# Side-chain edits in a minibinder against cgR_1859

The target is the UPF0102 protein cgR_1859 of Corynebacterium glutamicum.

Target sequence: MKTQKQYLGAFGEDVALQQYLDDQATLLDRNVRYSCGELDLIVRLASGVVVFVEVKTRRGSAFDSAAAVNNQKMLRMRRAAALWLEGKPYTPIRFDVVAIVLDPHTGRPGITVYEDVEHGAR

Starting binder sequence: QKFKKKKKFLAIKFSIDKILKMIKEFLKRAIDLKKEMPNPGDDDREELEEDFEDIMDMLRFLLGMLKRQQ

Predicted complex (target, then binder):
Amino acid sequence: MKTQKQYLGAFGEDVALQQYLDDQATLLDRNVRYSCGELDLIVRLASGVVVFVEVKTRRGSAFDSAAAVNNQKMLRMRRAAALWLEGKPYTPIRFDVVAIVLDPHTGRPGITVYEDVEHGAR
Amino acid sequence: QKFKKKKKFLAIKFSIDKILKMIKEFLKRAIDLKKEMPNPGDDDREELEEDFEDIMDMLRFLLGMLKRQQ
Repeated sequence: MKTQKQYLGAFGEDVALQQYLDDQATLLDRNVRYSCGELDLIVRLASGVVVFVEVKTRRGSAFDSAAAVNNQKMLRMRRAAALWLEGKPYTPIRFDVVAIVLDPHTGRPGITVYEDVEHGAR
Repeated sequence: QKFKKKKKFLAIKFSIDKILKMIKEFLKRAIDLKKEMPNPGDDDREELEEDFEDIMDMLRFLLGMLKRQQ
């Protein structure tokens, strides 16, 4: 039986995915799990760039430093991405974080996309 | 450090089939919460009531989205 967090998280992932699809991206994979890390969404932009997306969903009025990606989380994402990329042709890649904040009174999702977070984290 | 930030308040467009699937999932959760609701006064009752109200908020949002996309 799914938890409340899992229900809201699944909704948040669908919201995030739709933002990329609306921008003409295609879904390559989702919910990829390795022992070293996990990848929520993997999409290809119209430009050809492959984007590894971390989706963070919470109910409330604020997303403080939760939108920031700490070094340990970035390391786990990079490791998982490397495994997913094995045996595939070279492609430019990017790491994004999508923060979904569900309005505590209406349920309306507020969406913030932080693009290219690894660039700032290296 | 430096990254591009975007916000999209009105860009959410799901297919009708996707909206209906989401509604079905949240309805299932709402029903399960009512079946699992402990007696008044039990420690976790208040949390489950909040969870139920959160799910009802999500259902209202999705139904509103469905109506706007007809």

All structures and binding effects described here are computed predictions, not experimental findings.

1. With K6L+E36D in place, predicted binding falls sharply below that of the starting design, which serves as the reference. Binder K6 pairs its backbone with target strand residue V113 and forms a salt bridge with target E115, whereas binder E36 only grazes target M1. Leucine cannot keep the bridge, but the mutant has no reliable placement, and neither edit is isolated.

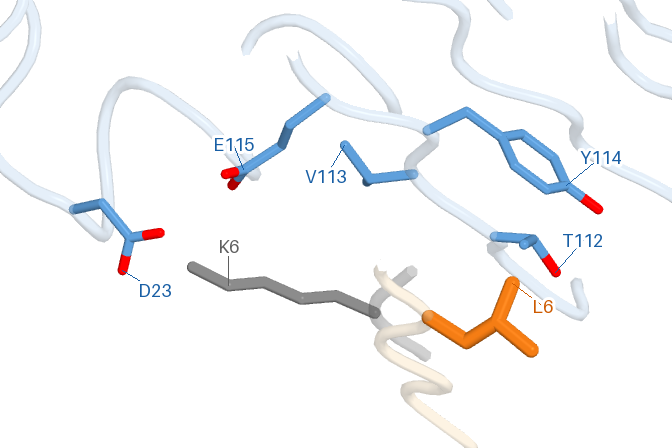
K6L near target V113 and E115, with the old side chain gray, the new one orange and target residues blue. Here and below, any dashes link polar atoms that lie close in one sampled model; the text counts only contacts that most of the models share.

2. F3P+F26H+D32G leaves the modelled hold on the target much looser. In the reference, binder F3 rests on target Y114 and V117, F26 on target Y7, L8 and F11, and D32 on target M1. Proline removes a backbone hydrogen-bond donor from the strand, histidine is more polar than phenylalanine, and glycine destabilizes helices, so any could contribute.

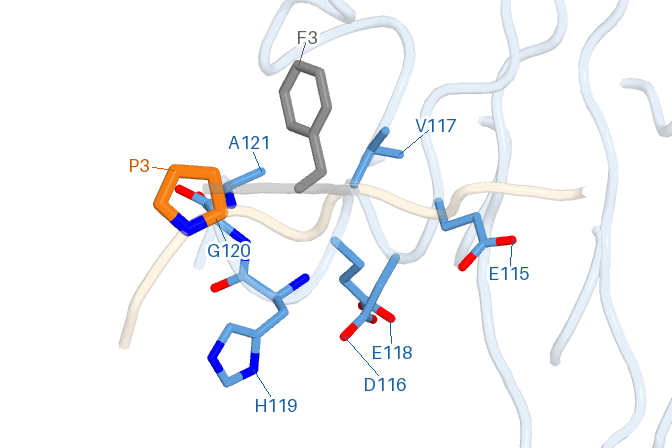
F3P, overlaid on the reference pose, near target E115 and V117.

3. The Q1H+K8E+F9G mutant is set against the reference, and its predicted binding is essentially indistinguishable. Binder position 8 loses a salt bridge to target D23 and a backbone hydrogen bond to target I111, while positions 1 and 9 remain marginal. The K8 contacts appear dispensable here, and the reference is retained.

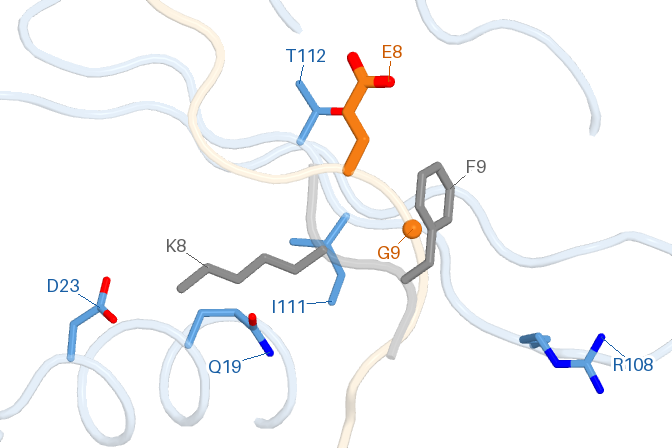
K8E and F9G near target D23, R108 and I111.

4. In silico, the affinity of K2M+D57E+R60M declines steeply. Of the original binder residues, only D57 makes a firm contact, a salt bridge with target R59. Glutamate keeps that charge, and no trustworthy complex emerges, so the contacts do not explain the loss.

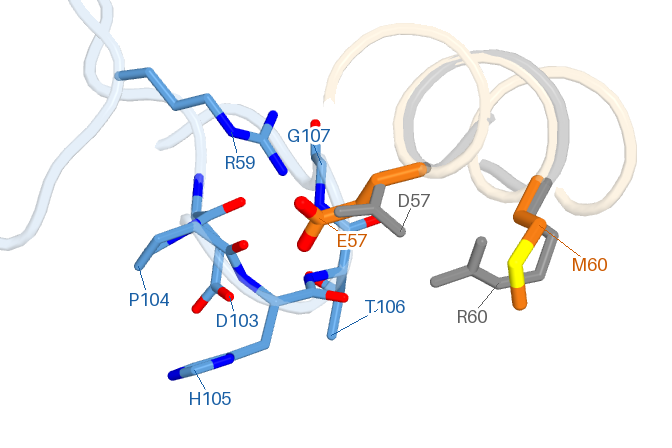
D57E and R60M, overlaid on the reference pose, near target R59 and H105.

5. With F3L+K8E+D57N in place, predicted binding stays about level. Binder L3 moves from target Y114 and V117 to E115, and E8 makes no lasting contact. Binder N57 trades the bridge with target R59 for a hydrogen bond to the backbone of target P104 and packing against H105. Gains and losses may cancel, and none of the edits is kept.

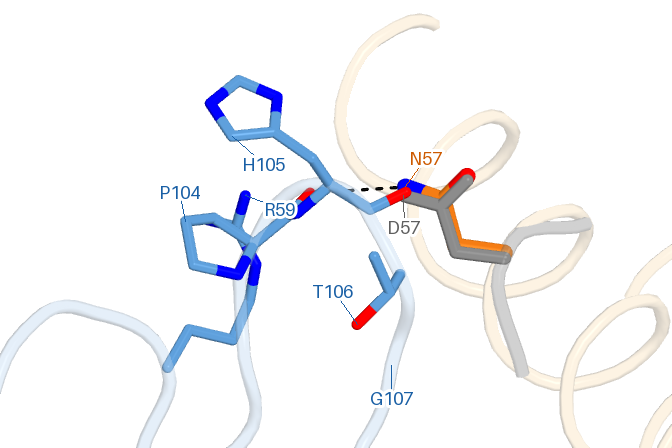
D57N near target R59, P104 and H105.

6. E25M+D32F+D51N leaves the computed hold far looser. In the reference, binder E25 bridges to target K2 and lies against Y7, D32 touches target M1, and D51 hydrogen-bonds through its backbone to target Q4. Removing three acids from an already basic binder may be unfavorable, although the new contacts cannot be resolved.

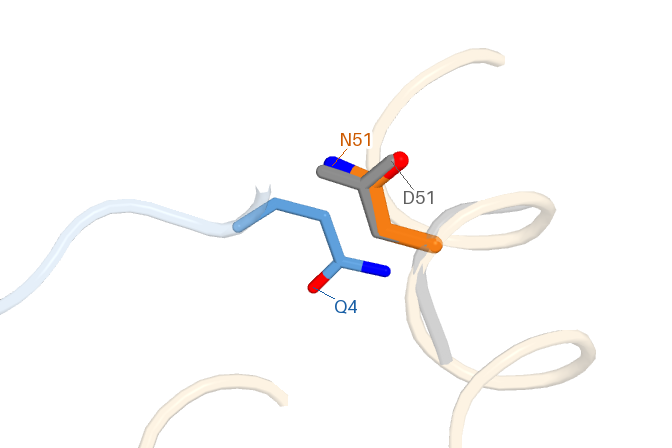
D51N, overlaid on the reference pose, near target Q4.

7. The K4Y+L10Q+M22N mutant is predicted to bind far less well than the reference. Binder K4 pairs its backbone with target E115, L10 skims target R108, and M22 lies on target F11 and D14. A short, polar asparagine is a poor cover for the F11 ring, which is one possible cause among the three edits.

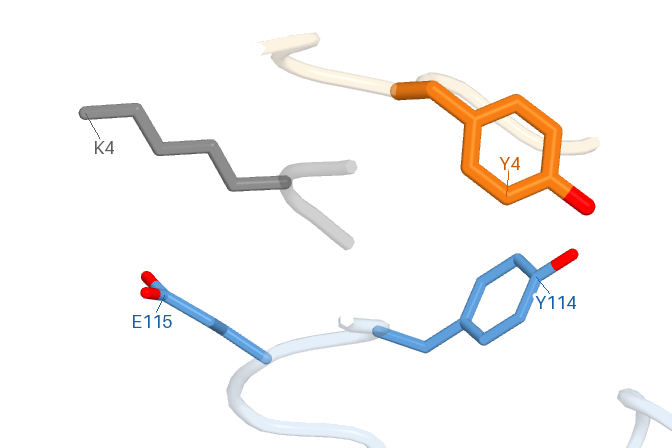
K4Y, overlaid on the reference pose, near target Y114 and E115.

8. In silico, F9Q+R29E loses much of the reference's affinity. Binder R29, in the first helix, hydrogen-bonds to target Q4 and lies against Y7, whereas glutamate is shorter and oppositely charged. Because position 9 tolerated glycine in mutant 3, R29E is the likelier cause, though this is an inference.

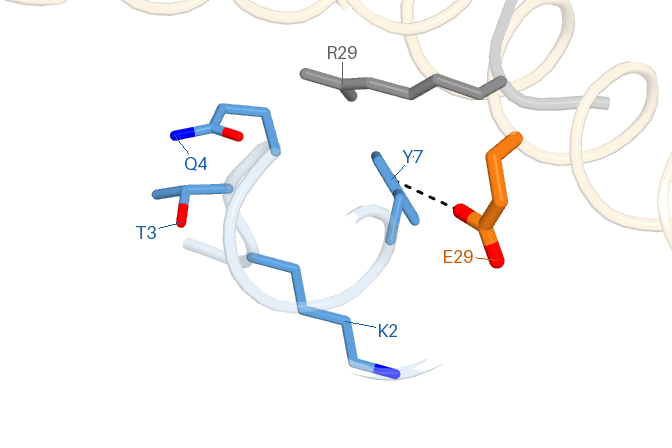
R29E near target Q4 and Y7.

9. With K18A+E36Q in place, predicted binding drops heavily. Binder K18 both packs against target D14 and pairs with its charge, and alanine is too short and uncharged to replace it. Binder E36 is peripheral, but its share in the loss cannot be separated.

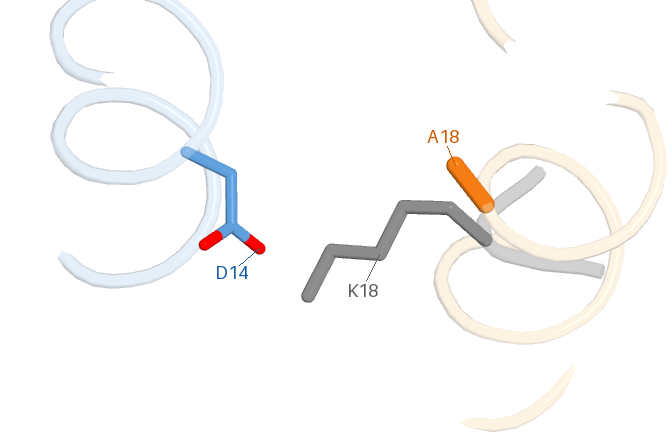
K18A, overlaid on the reference pose, near target D14.

10. L10F+F26Q leaves the modelled hold looser. Binder F10 gains contact with target Q19 and I111. Binder Q26 hydrogen-bonds to target Q4 and still meets Y7, but gives up L8 and F11, while the salt bridges from binder K6 and E25 disappear. The new contacts seem not to repay those bridges and the lost aromatic packing.

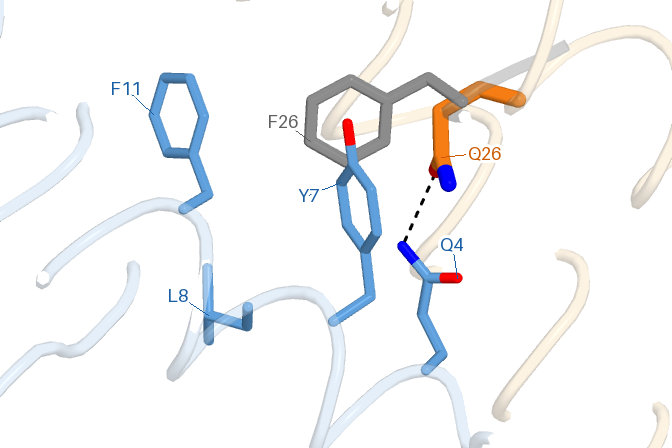
F26Q near target Q4, Y7, L8 and F11.

11. The F3L+E36L mutant is compared with the reference, and its predicted binding is greatly inferior. F3L removes the ring from target Y114 and V117, yet it was tolerated in mutant 5. Suspicion therefore falls on binder position 36, which is altered in three poor mutants, although its faint contact with target M1 offers no explanation.

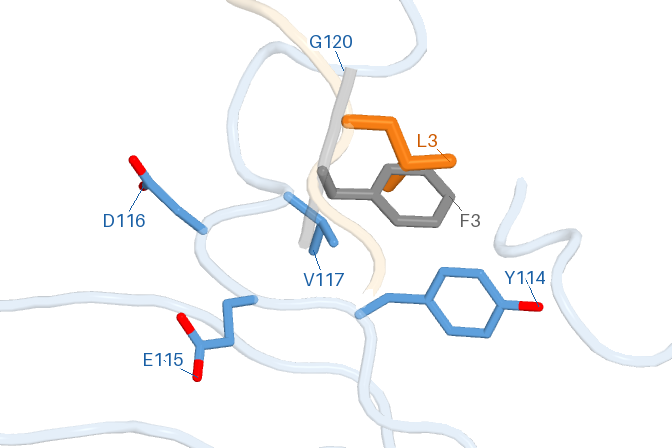
F3L near target Y114, E115 and V117.

12. In silico, the affinity of D32E+D54E improves on the reference. Each edit lengthens an acidic helix side chain by one methylene. Binder E32 exchanges contact with target M1 for a hydrogen bond to Y7. Binder E54 keeps the bridge to target R59 while adding a hydrogen bond to Q4 and packing on L8. Greater reach with unchanged charge plausibly explains the gain, and this mutant becomes the reference.

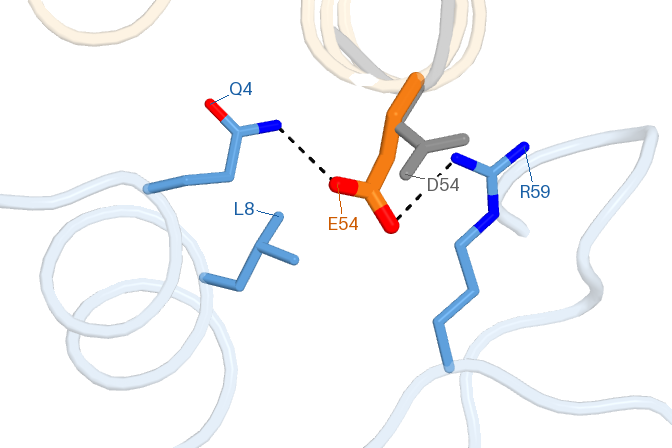
D54E near target Q4, L8 and R59.

13. With F14Y+R29Y+L62W in place, predicted binding falls a long way. Binder F14 covers target D14, V15 and Q18, R29 engages target Q4 and Y7, and L62 brushes target F11. The bulkier rings may crowd these helical surfaces, and the arginine is lost as in mutant 8, but no dependable pose is available to distinguish these causes.

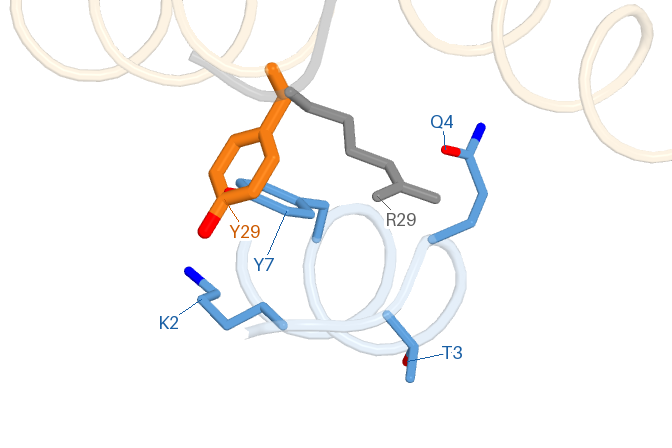
R29Y, overlaid on the reference pose, near target Q4 and Y7.

14. K5F+K7E+M58I loosens the computed hold. Binder F5 gains packing on target Y114, and position 7 remains marginal. Binder I58 keeps target F11 and L102 but no longer reaches G107, and the hydrogen bond from binder E32 to target Y7 is lost. Branched isoleucine may fit less well than flexible methionine, though the edits are not separated.

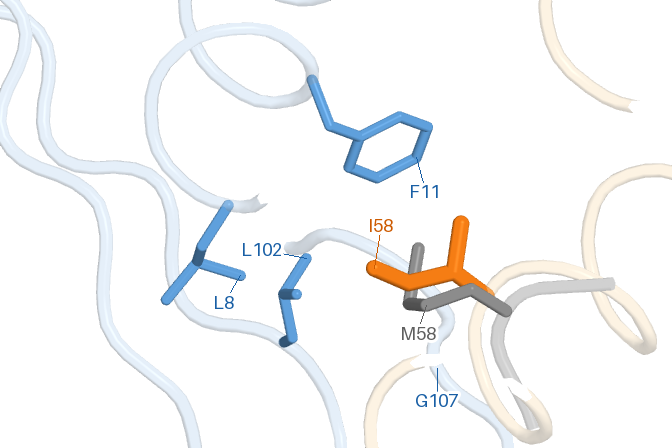
M58I near target F11, L102 and G107.

15. The L10S+I12W mutant is predicted to be a much weaker binder than the reference. In the binder loop, L10 hardly meets target R108, while I12 sits against target P109 and I111. Tryptophan may be too large for that site, and serine could also alter the loop's conformation.

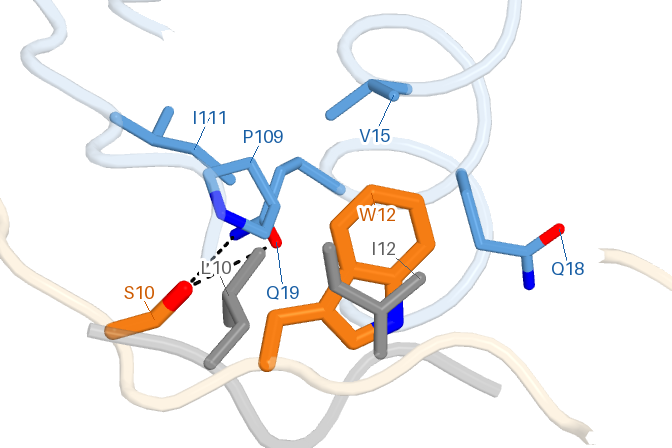
I12W and L10S near target P109 and I111.

16. In silico, affinity declines severely with L10Y+F26M+I55S. Besides changing the marginal L10, the edits remove the binder ring that lies on target Y7, L8 and F11 and shrink the side chain that meets target Q4. All three replacements of F26 occur in poorer mutants, which suggests a preference for phenylalanine without proving it.

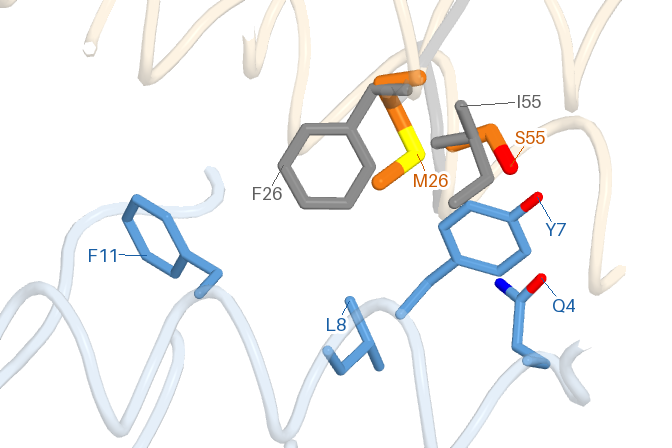
F26M and I55S, overlaid on the reference pose, near target Q4, Y7 and F11.

17. With K4V+E25S+D57N in place, predicted binding rises. Binder V4, a residue well suited to strands, packs on target Y114, which the lysine only brushed. Binder S25 gives up the bridge to target K2, and N57 exchanges the bridge to target R59 for hydrogen bonds to the backbone of P104 and H105. Elsewhere, binder K7 gains target D23 and I111, and binder F9 gains target F11. Since D57N gave no net gain in mutant 5, the benefit may depend on the combination. All three edits enter the reference.

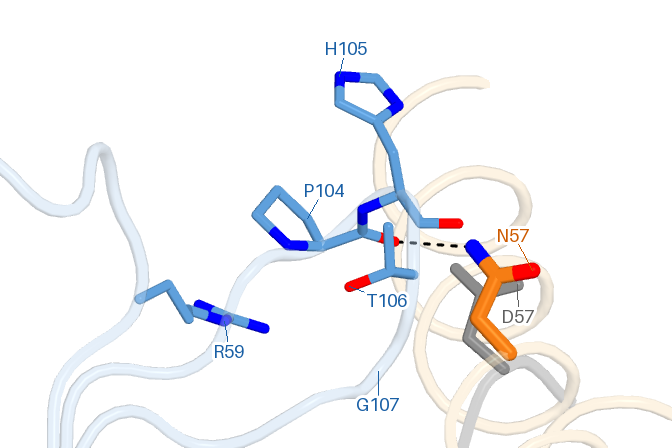
D57N near target R59, P104 and H105.

18. K5F+L10E+I12L leaves the modelled hold tighter. Binder F5 keeps the backbone pairing with target V113 and the packing on E115, but loses the salt bridge to the latter. Binder E10 turns a glancing contact with target R108 into a salt bridge, and L12 meets target Q18 and Q19 as isoleucine did. The new charge pair is an attractive explanation, since the uncharged replacements at position 10 all occur in poorer mutants, but it is not isolated. This mutant becomes the reference.

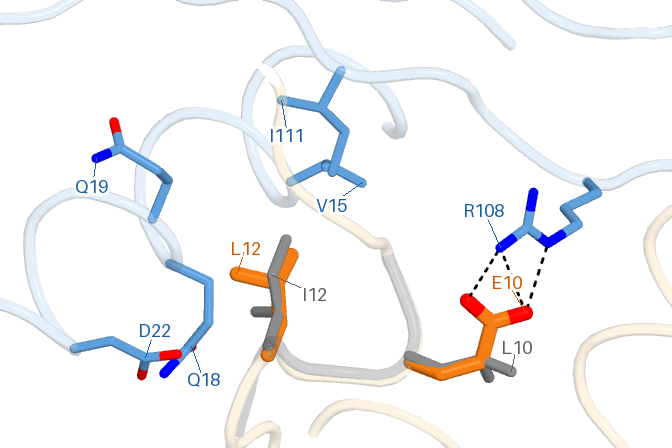
I12L and L10E near target Q18, Q19 and R108.

19. The L12N+F61S mutant is set against the reference, and its predicted binding is far inferior. Binder L12 lies on target Q18 and Q19, and F61 on target G107, R108 and P109. Both become small polar residues, which probably sacrifices buried surface, although the mutant cannot be placed with certainty.

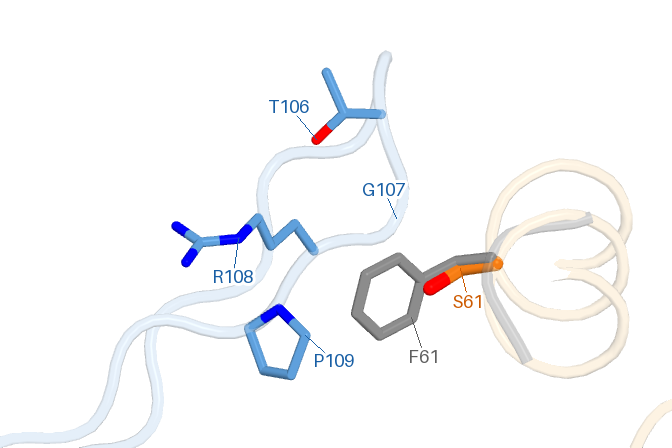
F61S, overlaid on the reference pose, near target G107, R108 and P109.

The best design is therefore mutant 18, carrying K4V+K5F+L10E+I12L+E25S+D32E+D54E+D57N. It is predicted to bind far better than the starting design, and its interface is modelled with confidence.

Final binder sequence: QKFVFKKKFEALKFSIDKILKMIKSFLKRAIELKKEMPNPGDDDREELEEDFEEIMNMLRFLLGMLKRQQ

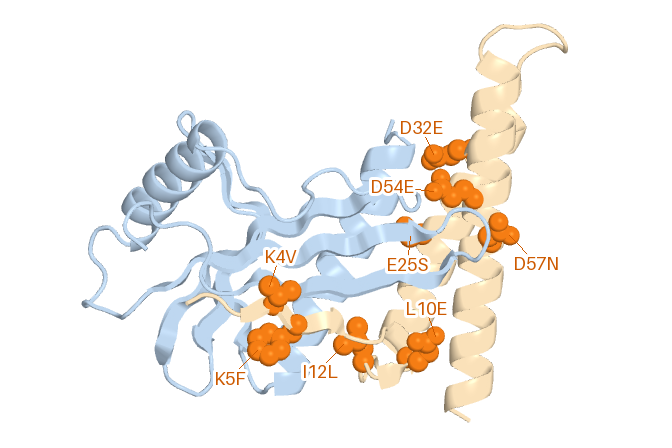
The final complex, with the target pale blue, the binder pale orange and side chains that differ from the start as orange spheres.

For this target, the predictions favor a binder strand whose positions 3, 5 and 7 pair by backbone with target E115, V113 and I111, with valine at 4 against target Y114. They favor nonpolar cover of the target's first helix by binder F9, L12, F14, M22, F26 and M58, much of it centered on target F11, with binder F61 on the target loop at G107 to P109.

Around this core, the favored design matches charges, pairing binder K7 with target D23, K18 with D14, E10 with R108, and D51 and E54 with R59. Long polar side chains at binder R29, E32 and E54 reach target Q4 and Y7, and a neutral amide at 57 meets the target backbone at P104 and H105. The predictions disfavor polar replacements at binder 12, 22, 26 and 61, tryptophan at 12, and the loss of K18, R29 or, for unclear reasons, E36. Because every mutant combines edits, each of these preferences remains an inference.